The target is a bacterial SCP2 domain-containing protein.

Target sequence: MAYQAFTEEWAKAYKDRINTNANYREAARTWEWPLAFVLEADPSLGIEEERAVILDLYRGECRDARVGTKEDLESVPYVISADAYTWKQVMEGQLDPLAAMMRGKLKILKGDMGVLSGYVIAAKELVNSAQQVETEFPDGLA

Starting binder sequence: SKEAWIRAIEDMISDYQGLTAELRKELRELGKEYVGELAEIKRKLAFLKKLIAILQRQLAEAKQ

The two are predicted to dock like this:
Amino acid sequence: MAYQAFTEEWAKAYKDRINTNANYREAARTWEWPLAFVLEADPSLGIEEERAVILDLYRGECRDARVGTKEDLESVPYVISADAYTWKQVMEGQLDPLAAMMRGKLKILKGDMGVLSGYVIAAKELVNSAQQVETEFPDGLA
Amino acid sequence: SKEAWIRAIEDMISDYQGLTAELRKELRELGKEYVGELAEIKRKLAFLKKLIAILQRQLAEAKQ
């Protein structure tokens, strides 16, 4: 079943894939901070406002995954943002998330890059888990 | 498998060395008047240097 990207149903499916990924659990065993992914607004693609998913990541588990408001993001210590095309490429395995970050396509809006450098394998496994969710992005991205 | 893990790490190292080269080229071509952009490139290079070192240690451990 395909899930519309960055919806509540998508977030719950993503949580399930994170929690069944043993490689993520091991790589993220010391990670204790919530993280948000933000899908930038793009009216030309029918994305009228940004969408955010907040992941309550804690020591290799995702304790909750939900759509977040702008107010919710104020308390989230790590916030990663990108446009729809970039998220599609990353989540379909076409673009390495670190390469996207180095090229400015994935933006760290909040968070300590120094801390993140120690968790790149965990980050790749988090993205690998998203790749296991059959995700539908707006038409016109292909 | 362990062989697949080793290949994945080797590929990551190769890819991230390539990104390092791209950023070093950008740094060489940037003039001094672009101080903010220079600082950002240097931060990215430091990140990649630390990451590659971590991956090289993991690769050496996996091959023992």

All structures and outcomes here are computed predictions, not experimental measurements.

## Trial 1: positions 23 and 47

The starting binder is the first reference, and it receives two replacements: L to Y at position 23 in helix 1, and F to M at position 47 in helix 2. It cannot be placed reliably on the target, so what L23 and F47 touch is unknown. Set against the reference, the variant shows inferior predicted binding. Its placement is also uncertain, and the loss cannot be assigned to either replacement. Both are dropped.

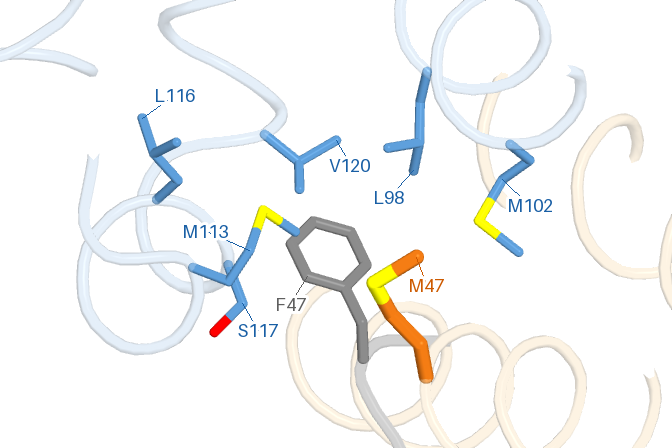
F to M at position 47, with the old side chain in gray, the new one in orange, and target residues L98, M102, M113, L116, S117 and V120 in blue. Each close-up shows one of several predicted models, with close polar atoms joined by dashes; the discussion ignores those that don't recur across predictions.

## Trial 2: position 58

The replacement is Q to H at position 58, in helix 2, where the glutamine has no known partner. Upon this change, the complex is predicted to form about as readily as before. Exchanging one polar side chain for another leaves the binding geometry unresolved, and the reference keeps Q58.

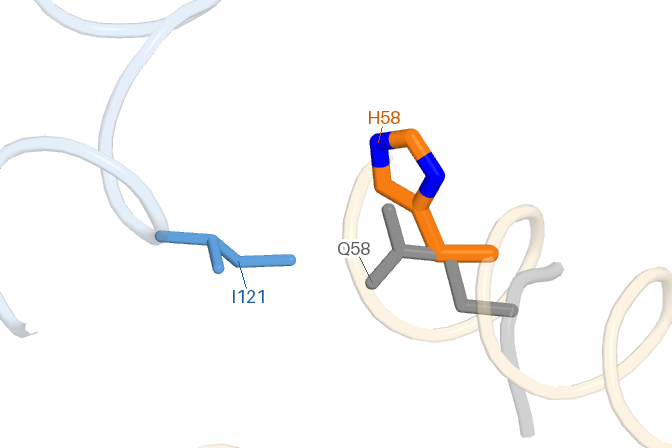
Q to H at position 58, shown with target I121.

## Trial 3: position 51

This trial changes L to H at position 51, a helix 2 leucine whose contacts are likewise undefined. The variant is expected to bind the target worse than the reference does. There is no dependable model of the complex to explain this, though a polar ring may be a poor substitute for an aliphatic side chain here. L51 stays.

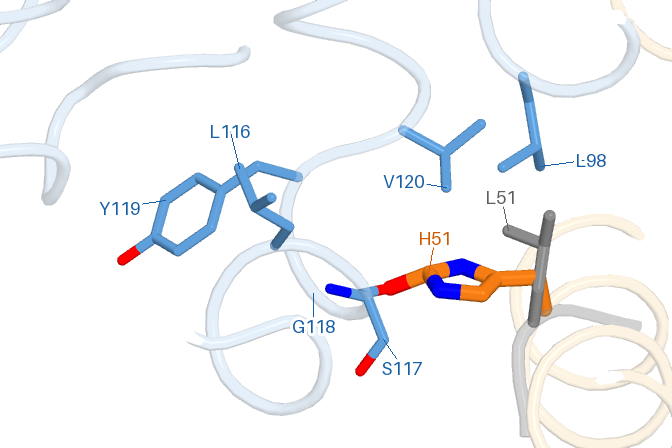
L to H at position 51, shown with target L98, L116, S117, G118, Y119 and V120.

## Trial 4: position 9

The replacement is I to F at position 9, in helix 1, with no contacts established for the isoleucine. Under this change, the modelled interface becomes neither stronger nor weaker. The larger hydrophobic side chain does not settle the binder on the target, and it is not carried forward.

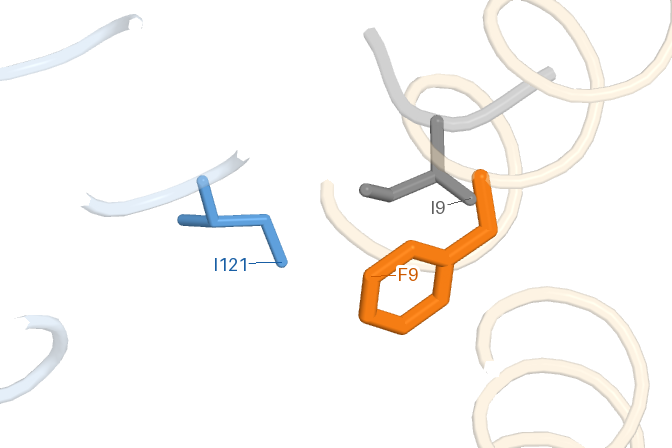
I to F at position 9, shown with target I121.

## Trial 5: positions 16 and 19

Consider Y to H at position 16 together with L to Y at position 19, both in helix 1 and both without assigned partners. Relative to the reference, predicted affinity is lowered. The variant has no trustworthy placement either, so the cause could be the smaller ring at 16, the bulkier side chain at 19, or both. Y16 and L19 remain.

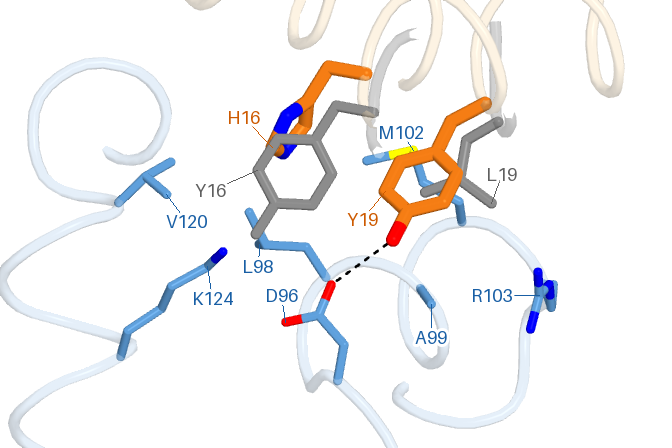
Y to H at position 16 and L to Y at position 19, shown with target D96, L98, A99, M102, R103, V120 and K124.

## Trial 6: position 8

This trial changes A to Y at position 8, a helix 1 alanine with no known contacts. When the variant is set against the reference, its computed binding is superior. The binder now takes a defined position, with Y8 lying against target K124 and hydrogen bonding to target E125. Tyrosine probably suits this spot because its ring can rest on the lysine's hydrocarbon stem while its hydroxyl reaches the carboxylate, neither of which a methyl group does well. This variant becomes the reference.

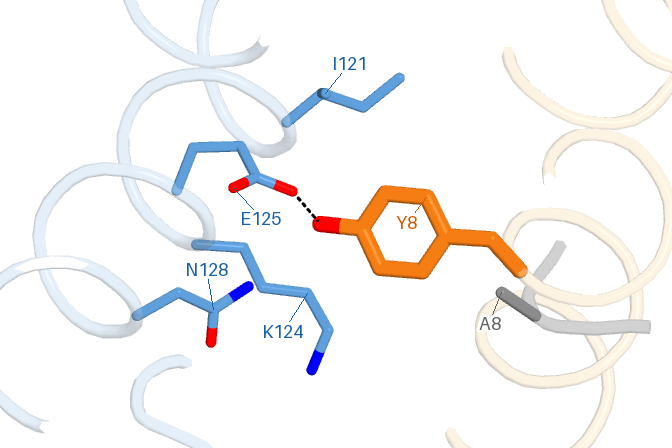
A to Y at position 8, shown with target I121, K124, E125 and N128.

## Trial 7: position 8

The replacement is Y to I at position 8, where the tyrosine touches target K124 and hydrogen bonds to target E125. With isoleucine there, the complex is predicted to form less readily. The binder's placement becomes uncertain again. Isoleucine is shorter and has no hydroxyl, which suggests that hydrophobicity alone is insufficient and that the ring, the hydrogen bond or both matter. Y8 is kept.

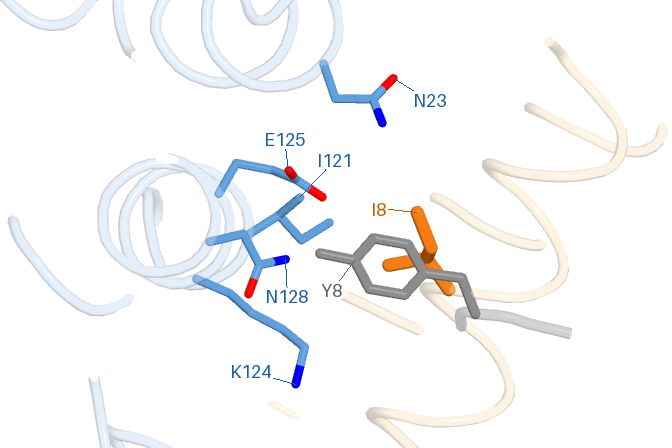
Y to I at position 8, shown with target N23, I121, K124, E125 and N128.

## Trial 8: position 44

This trial changes K to I at position 44, in helix 2. The lysine lies against target M102 and hydrogen bonds to that residue's backbone. By prediction, the variant binds worse than the reference. It can no longer be positioned with confidence. A likely reason is that lysine offers a long nonpolar stem ending in a hydrogen bond donor, whereas isoleucine has neither the reach nor the donor. K44 stays.

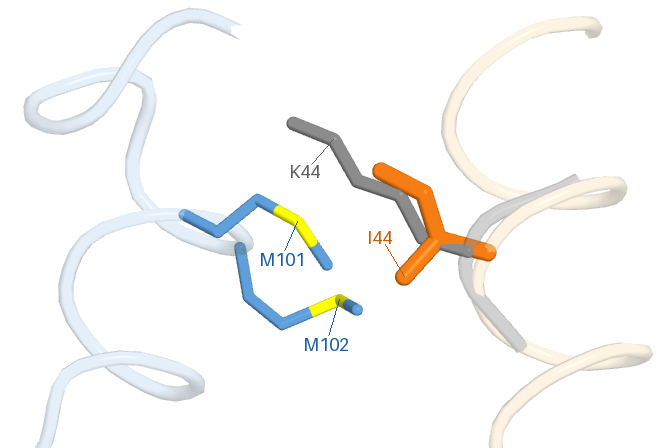
K to I at position 44, with the variant overlaid on the reference's pose and target M101 and M102 shown.

## Trial 9: position 58

The replacement is Q to R at position 58, where the glutamine only grazes target I121. Under this change, the interface is expected to be neither stronger nor weaker. R58 brushes target G118 and I121. Elsewhere, binder Y16 gives up its hydrogen bond and packing with target D96 and meets target V120, while binder F47 loses target L98. The arginine forms no salt bridge, which may be why its charge adds nothing. The reference is unchanged.

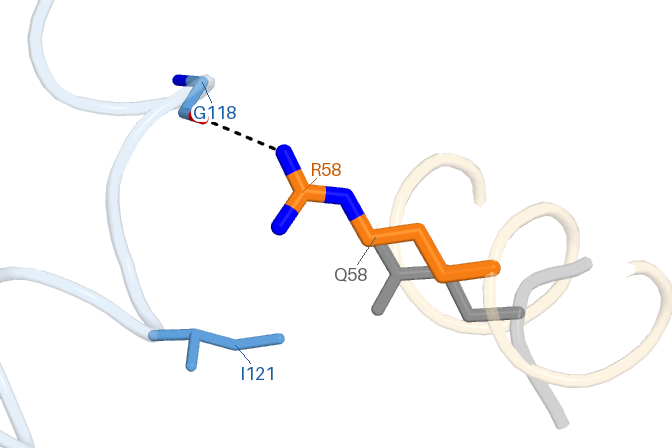
Q to R at position 58, shown with target G118 and I121.

## Trial 10: positions 9 and 54

Consider I to V at position 9 with I to L at position 54. Binder I9 makes only glancing contact with target I121, as does I54, in helix 2, with target S117. Predicted affinity is neither raised nor lowered relative to the reference.

V9 has no consistent partner, and L54 merely skims target S117 and G118. Binder Y16 again trades target D96 for V120, and binder K50 loses its hydrogen bond to target S117. These conservative replacements seem to leave both positions on the fringe of the interface, and neither is kept.

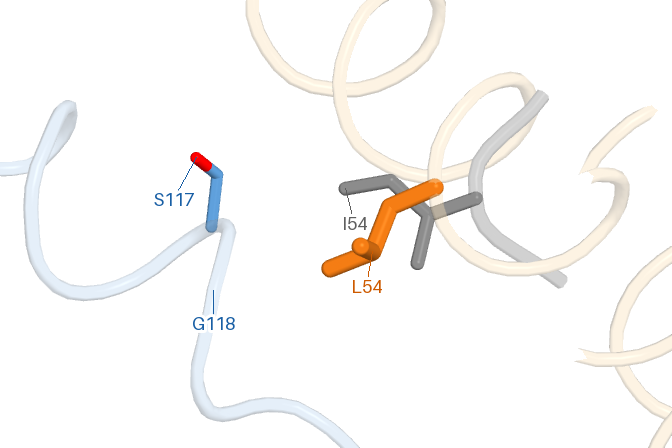
I to L at position 54, shown with target S117 and G118.

## Trial 11: position 47

This trial makes F to M at position 47 on its own. In the reference, the phenylalanine sits among target L98, M102, M113, S117 and V120. Compared with that design, the variant has inferior predicted binding.

M47 retains target M102, M113 and S117 but loses L98 and V120. Binder L19 picks up target M102 and binder L51 picks up target L98, while the hydrogen bond from binder K50 to target S117 disappears. A broad, rigid ring probably fills this largely hydrophobic patch better than a slender, flexible methionine. F47 stays.

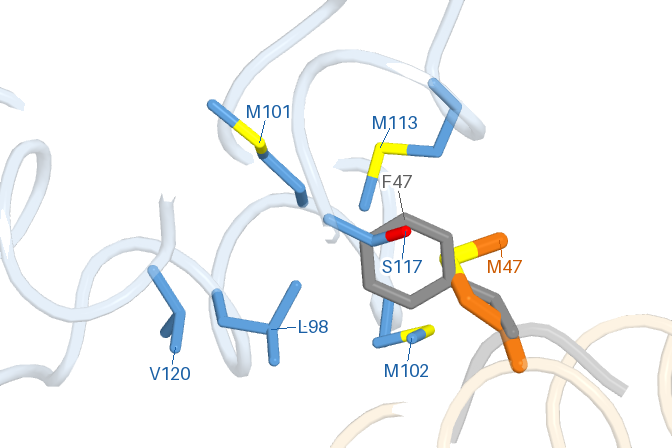
F to M at position 47, shown with target L98, M101, M102, M113, S117 and V120.

## Trial 12: positions 54 and 58

The replacements are I to F at position 54 and Q to V at position 58, one turn apart on helix 2. The old residues make only light contact, with target S117 and I121 respectively. Upon the double change, the complex is predicted to form far more readily.

F54 rests on target G118, V120 and I121, and V58 on target I121. Helix 1 also gains contacts, with binder I9 meeting target I121 and binder M12 and Y16 meeting target V120. In exchange, binder Y8 loses its packing on target K124, binder F47 loses target V120, and binder K50 loses its hydrogen bond to target S117.

Because glycine has no side chain, target G118 plausibly leaves room for a ring to lie against the helix and its hydrophobic neighbours. This trial alone cannot divide the credit between the replacements. Both enter the new reference.

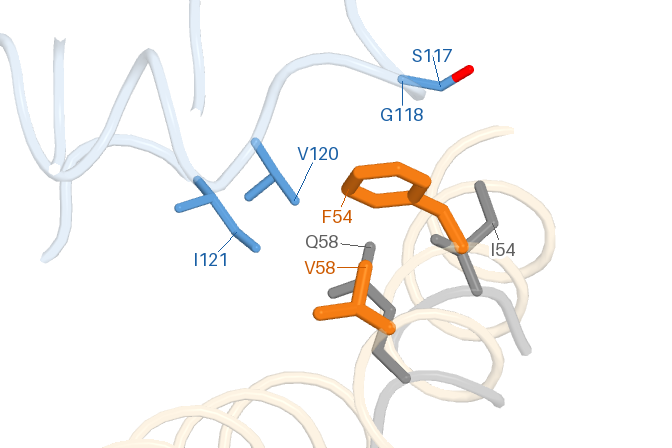
I to F at position 54 and Q to V at position 58, shown with target S117, G118, V120 and I121.

## Trial 13: position 51

This trial changes L to V at position 51, where the leucine contacts target L98 and V120. The variant is expected to bind the target far better than the reference. V51 keeps both partners and adds target S117, and binder Y8 regains its packing against target K124. The shorter side chain may let the helices seat more closely while keeping the site nonpolar, although these modest contact changes do not fully explain so large a gain. The variant becomes the reference.

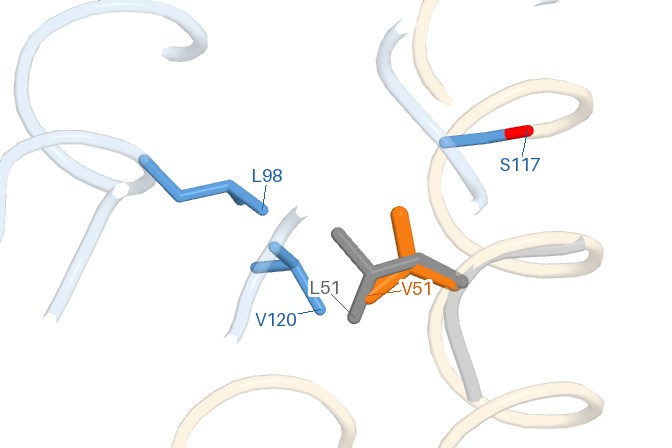
L to V at position 51, shown with target L98, S117 and V120.

## Trial 14: position 58

The replacement is V to Q at position 58, restoring the starting residue where valine leans on target I121. Under it, the computed interface becomes neither stronger nor weaker. Q58 also rests on target I121, though binder I9 loses its contact with that residue. Since valine is dispensable in this background, F54 is the likely source of the gain in trial 12. The reference keeps V58.

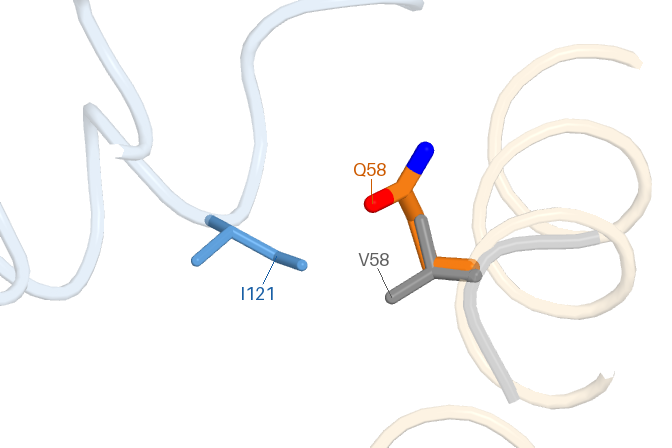
V to Q at position 58, shown with target I121.

## Trial 15: position 22

Consider E to Q at position 22, in helix 1, where the glutamate forms a salt bridge with target R103. Relative to the reference, modelled affinity is about the same. The salt bridge is gone, and Q22 makes no lasting contact with the target. The ion pair may contribute little overall, as is common when water competes for both charges. E22 remains.

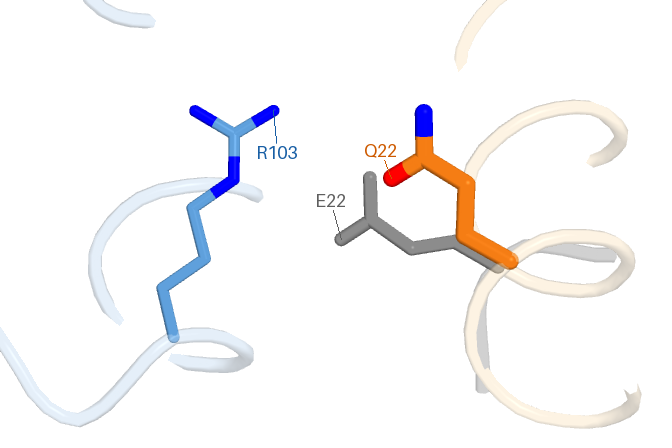
E to Q at position 22, shown with target R103.

## Trial 16: position 51

This trial changes V to Y at position 51, where the valine sits against target L98, S117 and V120. Set against the reference, the variant is far inferior in predicted binding.

Y51 reaches target M102, M113, L116, S117 and V120 and hydrogen bonds to the backbone of M113. However, binder M12 loses target V120 and I121, and binder F47 loses target L98 while gaining G114. The large ring probably makes its own contacts at the expense of its neighbours' fit. That reading agrees with valine outperforming leucine and with histidine faring poorly here. V51 is kept.

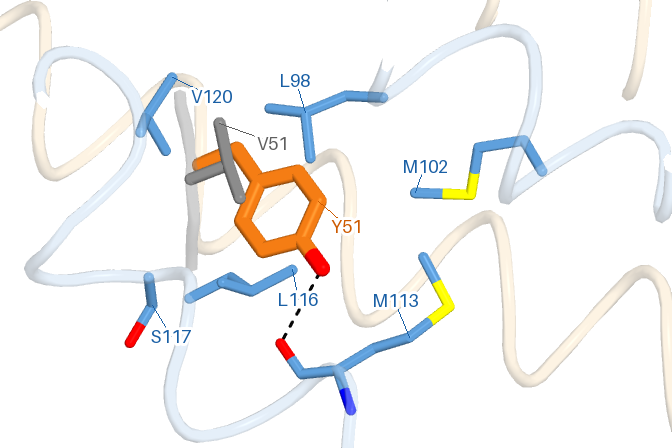
V to Y at position 51, shown with target L98, M102, M113, L116, S117 and V120.

## The resulting design and what the predictions favor

The best design overall is the reference from trial 13, which is predicted to bind far better than the start and has a confidently modelled interface. It carries A to Y at position 8, L to V at position 51, I to F at position 54 and Q to V at position 58.

Final binder sequence: SKEAWIRYIEDMISDYQGLTAELRKELRELGKEYVGELAEIKRKLAFLKKVIAFLQRVLAEAKQ

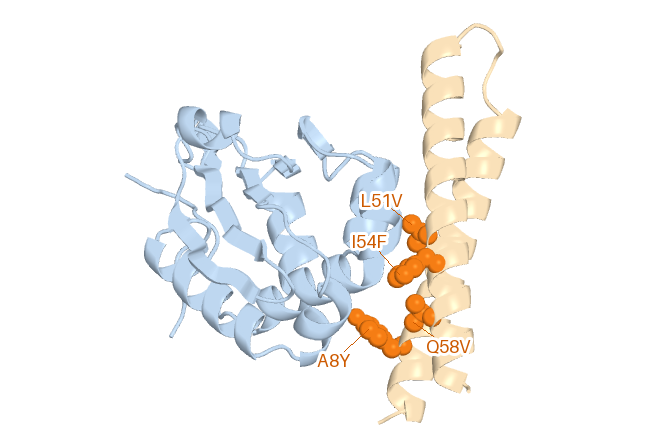
The whole final complex, with the target in pale blue, the binder in pale orange and the side chains that differ from the start as orange spheres.

The predictions favor a closely fitted hydrophobic face over target L98, M102, M113 and the stretch from L116 to I121. On binder helix 2, this means a small nonpolar residue between two aromatic rings. F47 covers target L98, M102, M113, L116 and S117, V51 fits against target L98, S117 and V120, and F54 lies over target G118, V120 and I121. Binder W5, M12, L48 and L55 extend this face, but none is tested by replacement.

Around that core, the predictions favor side chains that both pack and hydrogen bond: tyrosine at position 8 for target K124 and E125, and lysine at position 44 for target M102. Binder Y16, which hydrogen bonds to target D96, and L19, which rests on target L98 and A99, are also worth retaining, though they are tested only together. Positions 9, 22 and 58 tolerate the replacements tried.

The changes to avoid, by these predictions, are alanine or isoleucine at position 8, isoleucine at 44, methionine at 47, and above all a bulky or polar ring at 51, where added contacts do not appear to make up for a poorer fit.